How do you grip a surface where greasy side chains, charged groups and bare backbone lie side by side? That is the problem posed by the helices and loops of this target, a YlbF family regulator from Verrucomicrobiota. Our binder is an antibody Fv, and each candidate makes one change to the best design so far, called the reference. Every structure and outcome here is a computer model's prediction, not a laboratory measurement.

Target: MDTGLESGPVLEKTIELCEAIVSQPAFAALRRDIDTFMGDNEAMQLYRDVAEKGQELSFKQQSGAGLTLEDISSFEQQRENLLRNNVARAFIEAQQQLNRVQQNVTRYINKTFELGRVPGPEDFGSCGPECSCGG

Starting Fv: VH: EVQLVESGGGLVQPGRSLRLSCTASGFSLDAYTMDWVRQAPGKGLEWVAEIHLKSSRYHTEYAESVKGRFTISRDDSKSIVYLQMNSLRTEDTALYYCTRGFYYLDEENALIPKFVWGKGTTVTVSS VL: DIQMTQSPSSVSASVGDRVTITCRASQSISSYLNWYQQKPGKAPKLLIYKASSLQSGVPSRFSGSGSGTDFTLTISSLQPEDFASYFCQQLSKRPYTFGGGTKVEME

Here is the predicted structure of the unmutated complex.
């Protein structure tokens, strides 16, 4: 069923957006950082240990038990140790950059719905994440 | 509804004492680390003191500017946090807030606090 | 401690104006930064968490961006209720320090 908003032109432009994202040299570098992490057992183990402890603490707080200073401080130190591993840090930074790309795309889509027209740079402040500050 | 309501502020002379209270409702106080934060007129926010859970033996921390003069305490059964302020100085003049922290785990496995703020109570220290 | 430098300290603006406020951290804080709105006599209200995520119930005219050391809060079309002070706070490392604030006032 064609609803007009899910039809061919919107899909075609969405695919073009995805192609633009993956064709950026910066994207290839982020993918290499991710692939390097997936092949590094030490970095992966540090990451898993932090992830498991984080979930444990999240559950503890959600169950109403609260988090102690020791819970918070020891977790923060464990995460700092993870970030000292260059491969793990590069992976985490790559994930952050990919999340920002997604957020920026979402910002434009949301602003379009809000305004009822295609937003320009002025609709996001002086220098939005994806805009040029040149006038 | 989670609420923090501070009271006990007022006008006092330098060298005198005040005790602030923060009454908590809508949650169990005993599960949360609690803080006092102050804001001098026309200035930014300054962390003052922190008190931890019973399981941490109510460990406390203080900003250097108040250490030795202020004491944070809590009575979980009454859902109240206190700030005993002794030897008050004119630079202690501020709006005092209590805050409650709640930590969430983000997608990068960082524990990030989110704070609930009280309404504040004003302390004025002047001759 | 991580120092947060916020600018401008004040801005005079009219309803409908776009307002931009910046915070700079003395070291990378990744995206762990909150923006608050504070009206006179009231407690700070969370607007944006984790640099760019809109808190529930906050109008979409508020937006946040940035990562690392440089962060921006934007109000796309100022409304009468937006005249207030705005603060950033870093949440990367204890103590969770604040910017000095920006007062947005009617021109």
């Amino acid at each position: 069923m064609d609803t007009g908003l899910e039809s061919g032109p919107v899909l075609e432009k969405t695919i073009e957006l995805c192609e633009a994202i993956v064709s950026q040299p910066a994207f290839a570098a982020l993918r290499r950082d991710i692939d390097t992490f997936m092949g590094d057992n030490e970095a992966m183990q540090l990451y898993r240990d932090v992830a498991e402890k984080g979930q444990e603490l999240s559950f503890k707080q959600q169950s109403g038990a609260g988090l102690t200073l020791e819970d918070i401080s020891s977790f923060e130190q464990q995460r700092e140790n993870l970030l000292r591993n260059n491969v793990a840090r590069a992976f985490i930074e790559a994930q952050q950059q990919l999340n920002r790309v997604q957020q920026n795309v979402t910002r434009y889509i949301n602003k379009t719905f809000e305004l009822g027209r295609v937003p320009g740079p002025e609709d996001f402040g002086s220098c939005g994440p994806e805009c040029s500050c040149g006038g | 509804e989670v609420q923090l309501v501070e009271s006990g502020g007022g006008l006092v002379q330098p060298g005198r004492s005040l005790r602030l209270s923060c009454t908590a409702s809508g949650f169990s106080l005993d599960a949360y680390t609690m803080d006092w934060v102050r804001q001098a007129p026309g200035k930014g926010l300054e962390w003052v003191a922190e008190i931890h859970l019973k399981s941490s033996r109510y460990h406390t921390e203080y900003a250097e500017s108040v250490k030795g003069r202020f004491t944070i305490s809590r009575d979980d059964s009454k859902s109240i946090v206190y700030l005993q302020m002794n030897s008050l100085r004119t630079e202690d003049t501020a709006l005092y807030y209590c805050t409650r922290g709640f930590y969430y785990l983000d997608e990068e496995n960082a524990l990030i606090p989110k704070f609930v703020w009280g309404k504040g109570t004003t302390v004025t220290v002047s001759s | 401690d991580i120092q947060m430098t916020q600018s401008p300290s004040s801005v005079s603006a009219s309803v409908g104006d776009r307002v931009t406020i910046t915070c700079r951290a003395s070291q990378s804080i990744s995206s762990y930064l909150n923006w608050y709105q504070q009206k006179p006599g009231k407690a700070p209200k969370l607007l944006i968490y984790k640099a760019s995520s809109l808190q529930s119930g906050v109008p979409s005219r508020f937006s946040g961006s940035g990562s690392g050391t440089d962060f921006t809060l934007t109000i796309s079309s100022l409304q009468p209720e937006d005249f207030a002070s705005y603060f950033c706070q870093q949440l990367s490392k204890r103590p969770y320090t604040f910017g000095g604030g920006t007062k947005v006032e009617m021109e």

Numbering is sequential along each chain. Binder residues are marked VH or VL, and unmarked residues belong to the target.

## Candidate 1: VH p.Leu105Glu

VH Leu105, in CDR-H3, rests against the target's Gly54, Gln55 and Phe75. In the p.Leu105Glu variant, predicted recognition of the target is far poorer than in the reference. No reliable binding pose emerges, probably because a carboxylate pays dearly for shedding water against a glycine and an aromatic ring.

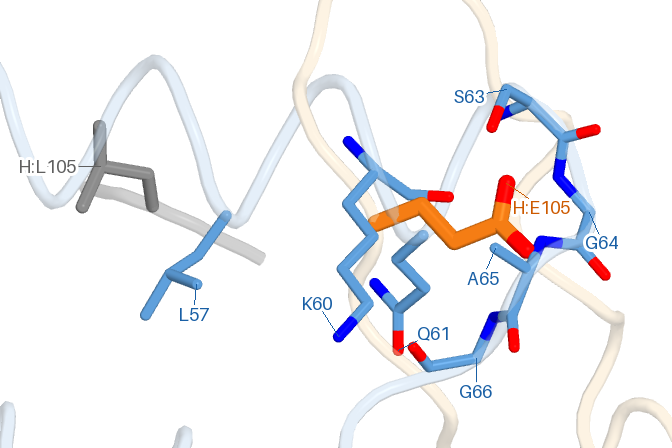
VH p.Leu105Glu overlaid on the reference pose, with the old side chain gray, the new one orange, and target residues including Leu57, Lys60 and Gln61 blue. Dashes in these pictures mark polar contacts in a single prediction; the discussion ignores those that don't recur across predictions.

## Candidate 2: VH p.Tyr103Ile

Also in CDR-H3, VH Tyr103 touches Leu67 and Ile72 and makes a backbone hydrogen bond to Gln61. Think of p.Tyr103Ile as a large downgrade to predicted binding. The Fv can no longer be placed with confidence, suggesting that a short, branched side chain cannot stand in for a flat ring.

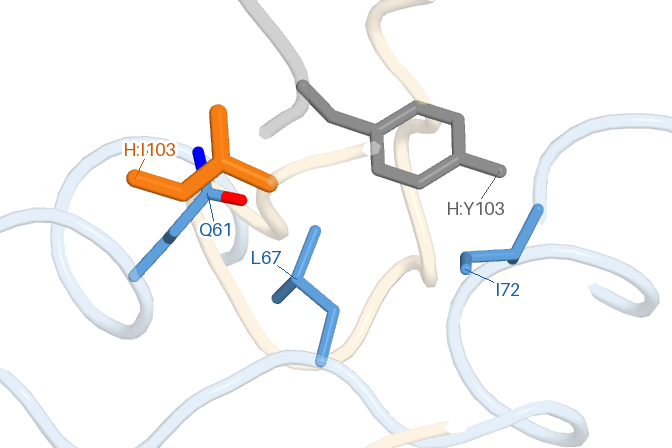
VH p.Tyr103Ile overlaid on the reference pose, near target Gln61, Leu67 and Ile72.

## Candidate 3: VH p.Glu108Phe

VH Glu108, in CDR-H3, lies against Gln96, hydrogen bonds to it, and makes a backbone hydrogen bond to Arg79. Note that p.Glu108Phe is expected to strengthen the complex, making this the new reference.

The pose shifts and VL Tyr32 loses its hydrogen bond to Arg79, but the phenylalanine keeps the backbone bond and spreads across Gln95, Gln96 and Asn99. These polar residues have flat amides and methylene groups, which plausibly make a good bed for a ring.

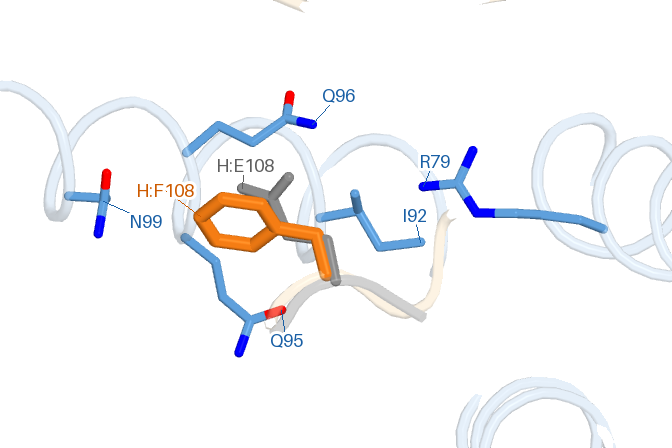
VH p.Glu108Phe with target Arg79, Gln95, Gln96 and Asn99.

## Candidate 4: VH p.Leu53Asn

In CDR-H2, VH Leu53 leans on the target loop at Gly66 and Leu67. The p.Leu53Asn change is expected to lower affinity. Asparagine hydrogen bonds to the Leu67 backbone, and VH Phe108 gains contact with Tyr47, but these apparently do not repay the lost nonpolar packing.

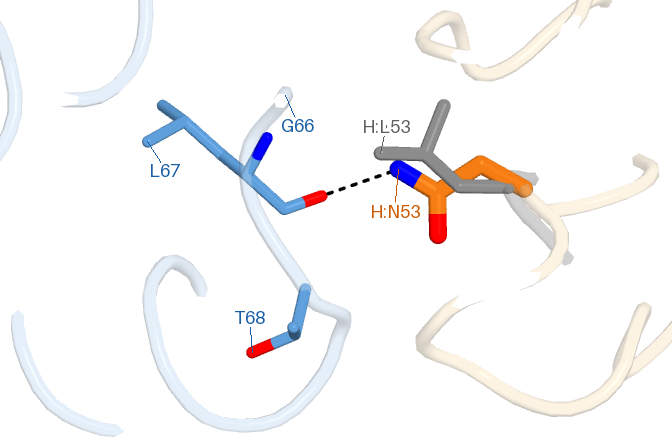
VH p.Leu53Asn beside target Gly66, Leu67 and Thr68.

## Candidate 5: VH p.Ser56Asp

VH Ser56, in CDR-H2, hydrogen bonds to the backbone of Leu69. All told, the p.Ser56Asp variant is predicted to bind more strongly, and it becomes the reference.

Aspartate keeps that bond and settles against Thr68 and Leu69. Elsewhere, VH Leu53 reaches Thr68 and VL Ser30 bonds to Gln96, while VH Glu107 loses its bond to Asn99. Leu69 begins a helix, where exposed backbone NH groups may welcome a small, negatively charged acceptor.

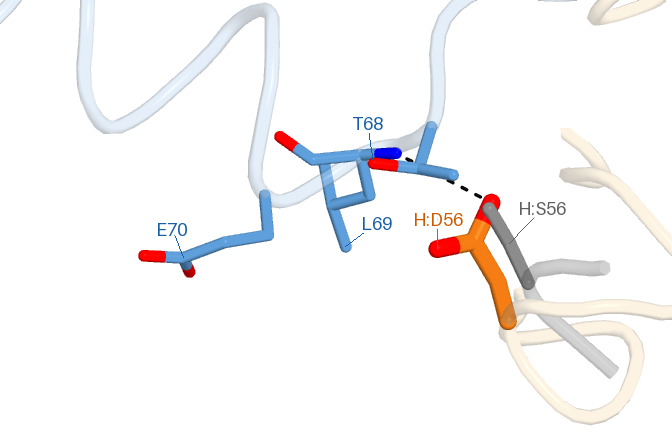
VH p.Ser56Asp with target Thr68, Leu69 and Glu70.

## Candidate 6: VH p.His52Arg

VH His52, another CDR-H2 residue, sits against Leu69. With p.His52Arg, modelled recognition is poorer than in the reference. Arginine still touches Leu69, but the pose moves, parting VH Leu53 from Thr68 and VL Arg94 from Ser73 and Glu76. The longer side chain seems to fit only at the expense of other contacts.

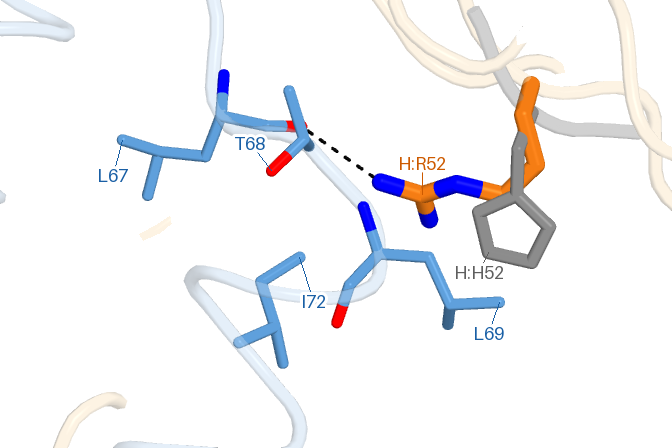
VH p.His52Arg near target Leu67, Thr68, Leu69 and Ile72.

## Candidate 7: VH p.Tyr103Phe

This change removes the hydroxyl from VH Tyr103, whose ring meets Leu67 and Ile72. Think of p.Tyr103Phe as neutral for predicted binding, so the reference keeps tyrosine. Phenylalanine preserves those contacts and the backbone bond to Gln61, although a salt bridge from VL Lys93 to Glu80 disappears. The ring appears to matter more than its hydroxyl.

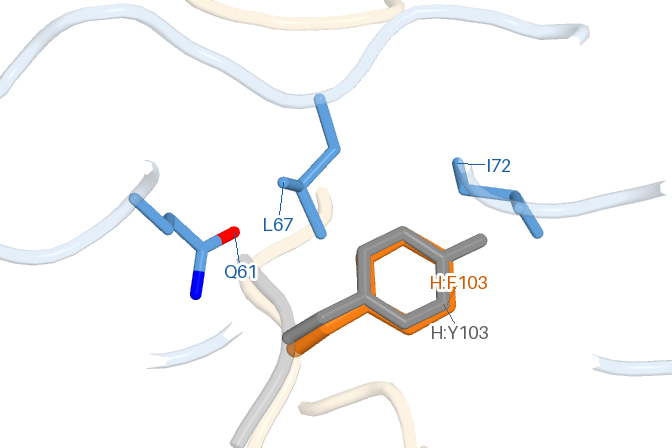
VH p.Tyr103Phe with target Gln61, Leu67 and Ile72.

## Candidate 8: VL p.Arg94Ala

In CDR-L3, VL Arg94 hydrogen bonds to Ser73 and lies along Glu76. Note that p.Arg94Ala is expected to weaken the complex greatly. Alanine makes no consistent contact with the target, and the pose changes. Arginine's reach and positive charge probably help orient the Fv on this acidic helix.

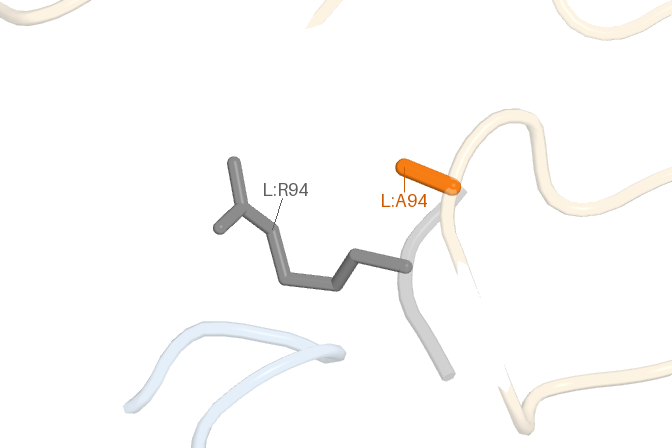
VL p.Arg94Ala with the old binder overlaid on the new pose and no target residue close enough to draw.

## Candidate 9: VH p.Tyr103His

Here histidine replaces the VH Tyr103 ring that covers Leu67 and Ile72. The p.Tyr103His change is expected to lower affinity sharply. No dependable pose is found. Histidine is aromatic, but likely too small and polar for these aliphatic partners.

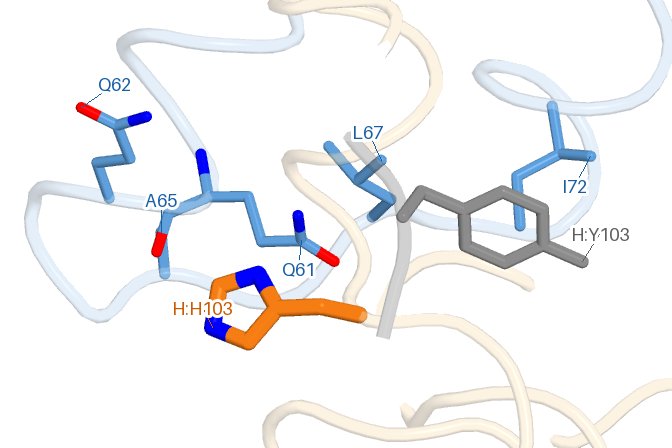
VH p.Tyr103His overlaid on the reference pose, near target Gln61, Leu67 and Ile72.

## Candidate 10: VH p.Leu105Tyr

We return to VH Leu105 and its contacts with Gly54, Gln55 and Phe75. All told, the p.Leu105Tyr variant is predicted to bind much more weakly.

Tyrosine still meets Gly54 and Gln55 and bonds to the Ala51 backbone, but leaves Phe75. In the shifted pose, CDR-H3 makes new contacts with Tyr47 and Val50. However, VH Asn109 loses its hydrogen bond to Tyr47, and both it and VH Phe108 lose their backbone bonds to Arg79. The extra bulk seems to push the loop out of register.

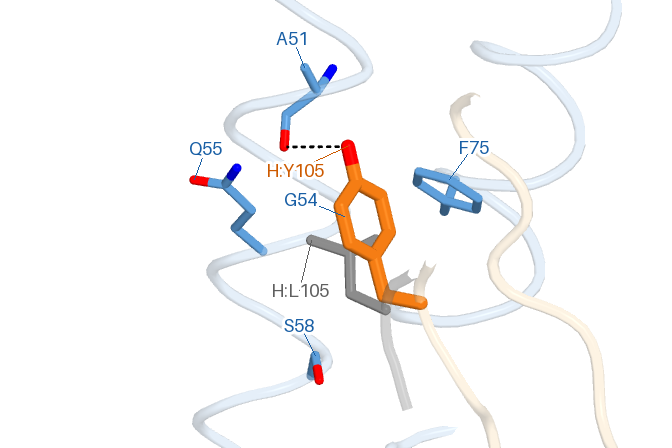
VH p.Leu105Tyr with target Ala51, Gly54, Gln55 and Phe75.

## Candidate 11: VH p.Asp56Tyr

VH Asp56 nestles against Thr68 and Leu69, bonding to the latter's backbone. In the p.Asp56Tyr variant, computed recognition falls far below that of the reference. The binding pose becomes uncertain, perhaps because a large ring cannot fit where a short side chain reaches the backbone.

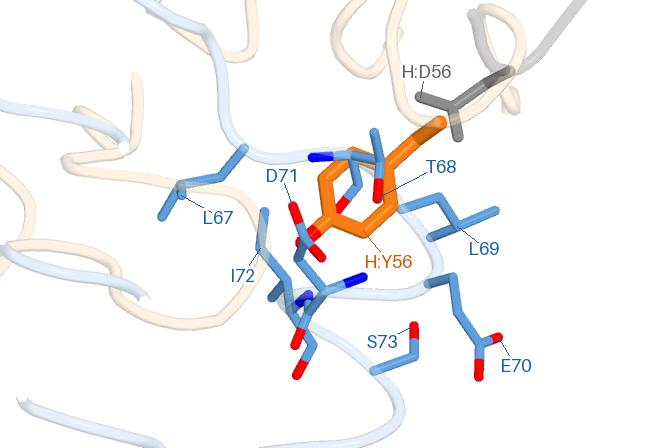
VH p.Asp56Tyr overlaid on the reference pose, beside target Leu67 through Ser73.

## Candidate 12: VH p.Asn109Ile

VH Asn109, in CDR-H3, hydrogen bonds to Tyr47, touches Ala51 and makes a backbone bond to Arg79. Think of p.Asn109Ile as a severe downgrade to modelled binding. There is no trustworthy pose to inspect, but isoleucine branches right beside the backbone and may distort the loop.

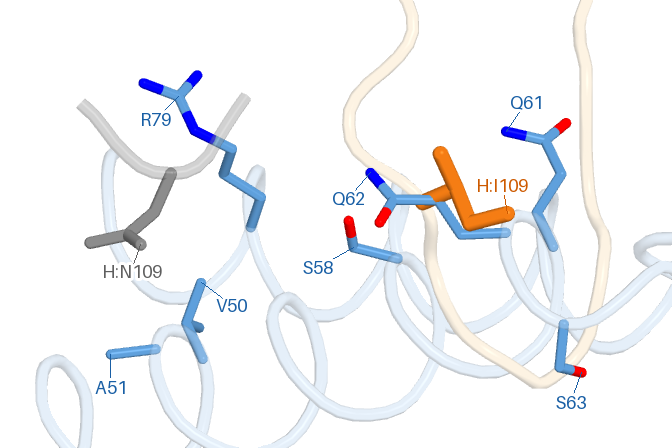
VH p.Asn109Ile overlaid on the reference pose, with target residues including Val50, Ala51 and Arg79.

## Candidate 13: VL p.Lys93His

VL Lys93, in CDR-L3, forms a salt bridge with Glu80. Note that p.Lys93His is expected to leave the complex about as stable, so lysine stays. Histidine hydrogen bonds to Glu80, which may be an adequate substitute. VH Leu53 loses Thr68 and VL Arg94 loses Ser73 and Glu76, and the contacts do not explain why that costs so little.

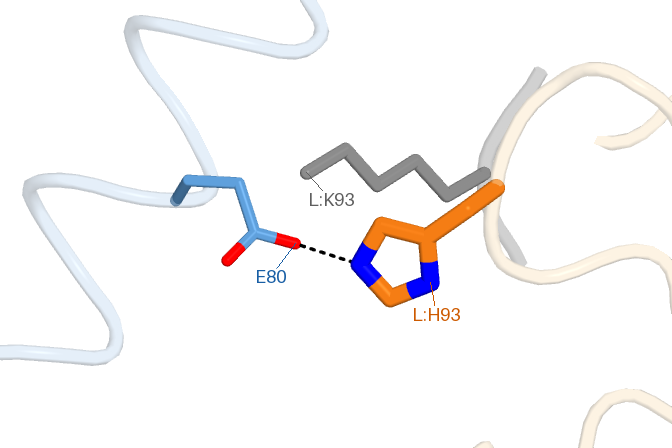
VL p.Lys93His with target Glu80.

## Candidate 14: VL p.Tyr96Lys

Further along CDR-L3, VL Tyr96 hydrogen bonds to Glu76. The p.Tyr96Lys change is expected to reduce affinity greatly. Lysine forms no salt bridge with Glu76 and only grazes Leu69, while the Fv shifts and VL Arg94 loses its contacts. A rigid ring probably positions its donor group in a way that a flexible chain cannot.

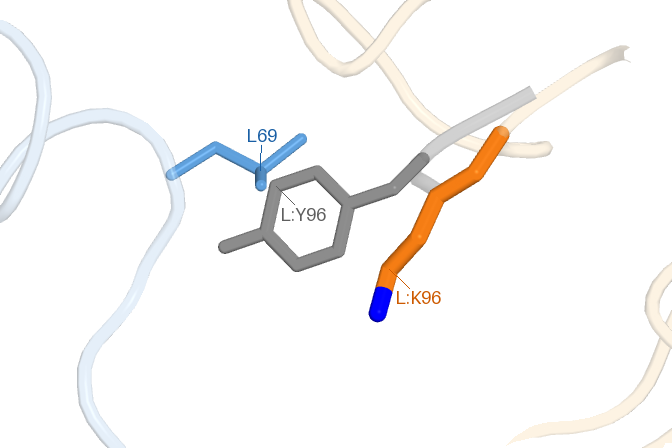
VL p.Tyr96Lys near target Leu69, with the old binder overlaid on the new pose.

## Candidate 15: VH p.Leu111His

VH Leu111, in CDR-H3, presses against Phe75. All told, the p.Leu111His variant is predicted to bind far more weakly. It yields no convincing pose, likely because a polar ring disrupts the hydrophobic cluster that this leucine forms with Phe75 and VH Leu105.

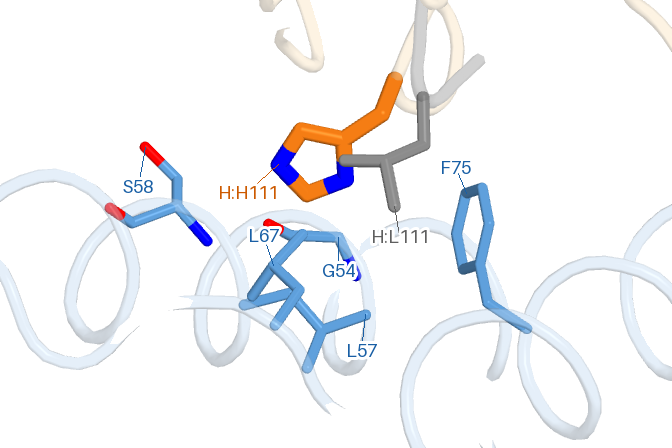
VH p.Leu111His with target Leu57, Leu67 and Phe75.

## Candidate 16: VH p.Asp56Ile

This time isoleucine replaces VH Asp56, which touches Thr68 and Leu69 and bonds to the Leu69 backbone. With p.Asp56Ile, predicted recognition is much poorer than in the reference.

Isoleucine touches the same residues but cannot supply the hydrogen bond. The pose shifts, separating VH His59 from Leu69, VL Ser30 from Gln96 and VL Lys93 from Glu80. Covering a backbone group without satisfying it is a likely penalty.

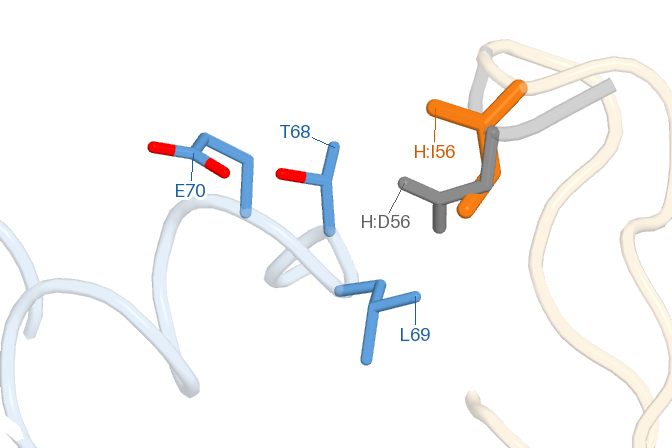
VH p.Asp56Ile beside target Thr68, Leu69 and Glu70.

## Candidate 17: VH p.Asn109Leu

Leucine now replaces VH Asn109, the partner of Tyr47, Ala51 and Arg79. Think of p.Asn109Leu as an upgrade to predicted binding, and it is carried forward.

Leucine trades the Tyr47 hydrogen bond for packing across Tyr47, Val50 and Ala51, keeping the backbone bond to Arg79. That apparently outweighs the contacts lost between VH Leu53 and Thr68, VL Lys93 and Glu80, and VL Arg94 and Glu76. Leucine branches one carbon further out than isoleucine, which may let it reach this nonpolar patch without straining the loop.

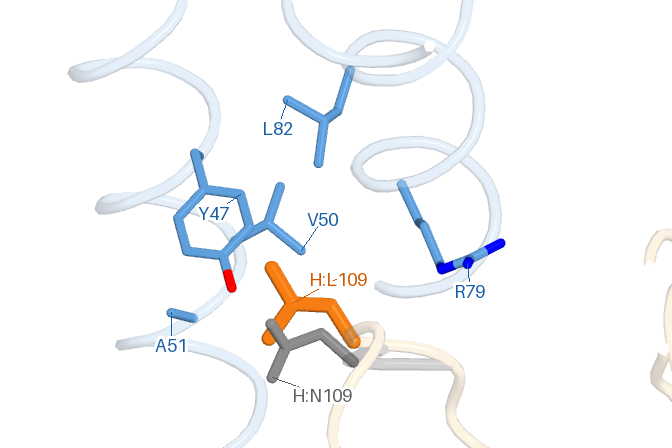
VH p.Asn109Leu with target Tyr47, Val50, Ala51 and Arg79.

## The resulting design

The best design overall is candidate 17, carrying VH p.Ser56Asp/p.Glu108Phe/p.Asn109Leu. Its predicted binding is far better than that of the starting Fv, and its interface is modelled with confidence.

Final Fv: VH: EVQLVESGGGLVQPGRSLRLSCTASGFSLDAYTMDWVRQAPGKGLEWVAEIHLKSDRYHTEYAESVKGRFTISRDDSKSIVYLQMNSLRTEDTALYYCTRGFYYLDEFLALIPKFVWGKGTTVTVSS VL: DIQMTQSPSSVSASVGDRVTITCRASQSISSYLNWYQQKPGKAPKLLIYKASSLQSGVPSRFSGSGSGTDFTLTISSLQPEDFASYFCQQLSKRPYTFGGGTKVEME

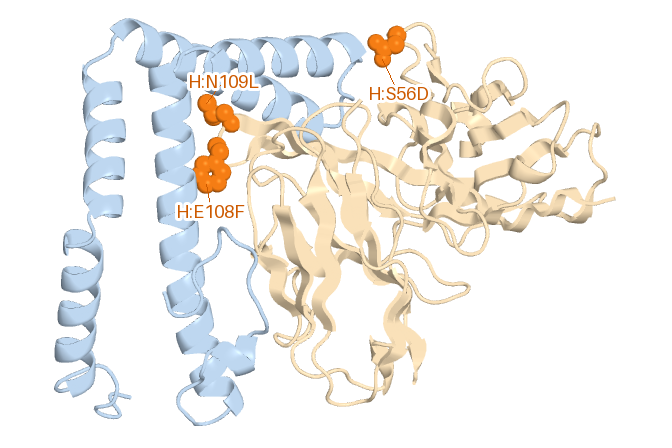
The whole final complex, with the target pale blue, the binder pale orange, and side chains that differ from the start as orange spheres.

## What this target wants

The predictions favor a hydrophobic CDR-H3 with closely fitted shapes. That means tyrosine or phenylalanine at VH 103 against Leu67 and Ile72, leucines at VH 105 and 111 around Phe75, phenylalanine at VH 108 over the amide side chains, and leucine at VH 109 on Tyr47, Val50 and Ala51. The last two also keep their backbone bonds to Arg79.

Around this core, the predictions favor histidine at VH 52, leucine at VH 53, and a small acceptor at VH 56, preferably aspartate, for the Leu69 backbone. VL Arg94 and VL Tyr96 are worth retaining, while VL 93 accepts lysine or histidine.

They argue against charged or small polar replacements in the hydrophobic core, extra bulk at VH 52, 56 or 105, and isoleucine at VH 56, 103 or 109. They also warn that a new hydrogen bond may not be worth the packing it displaces.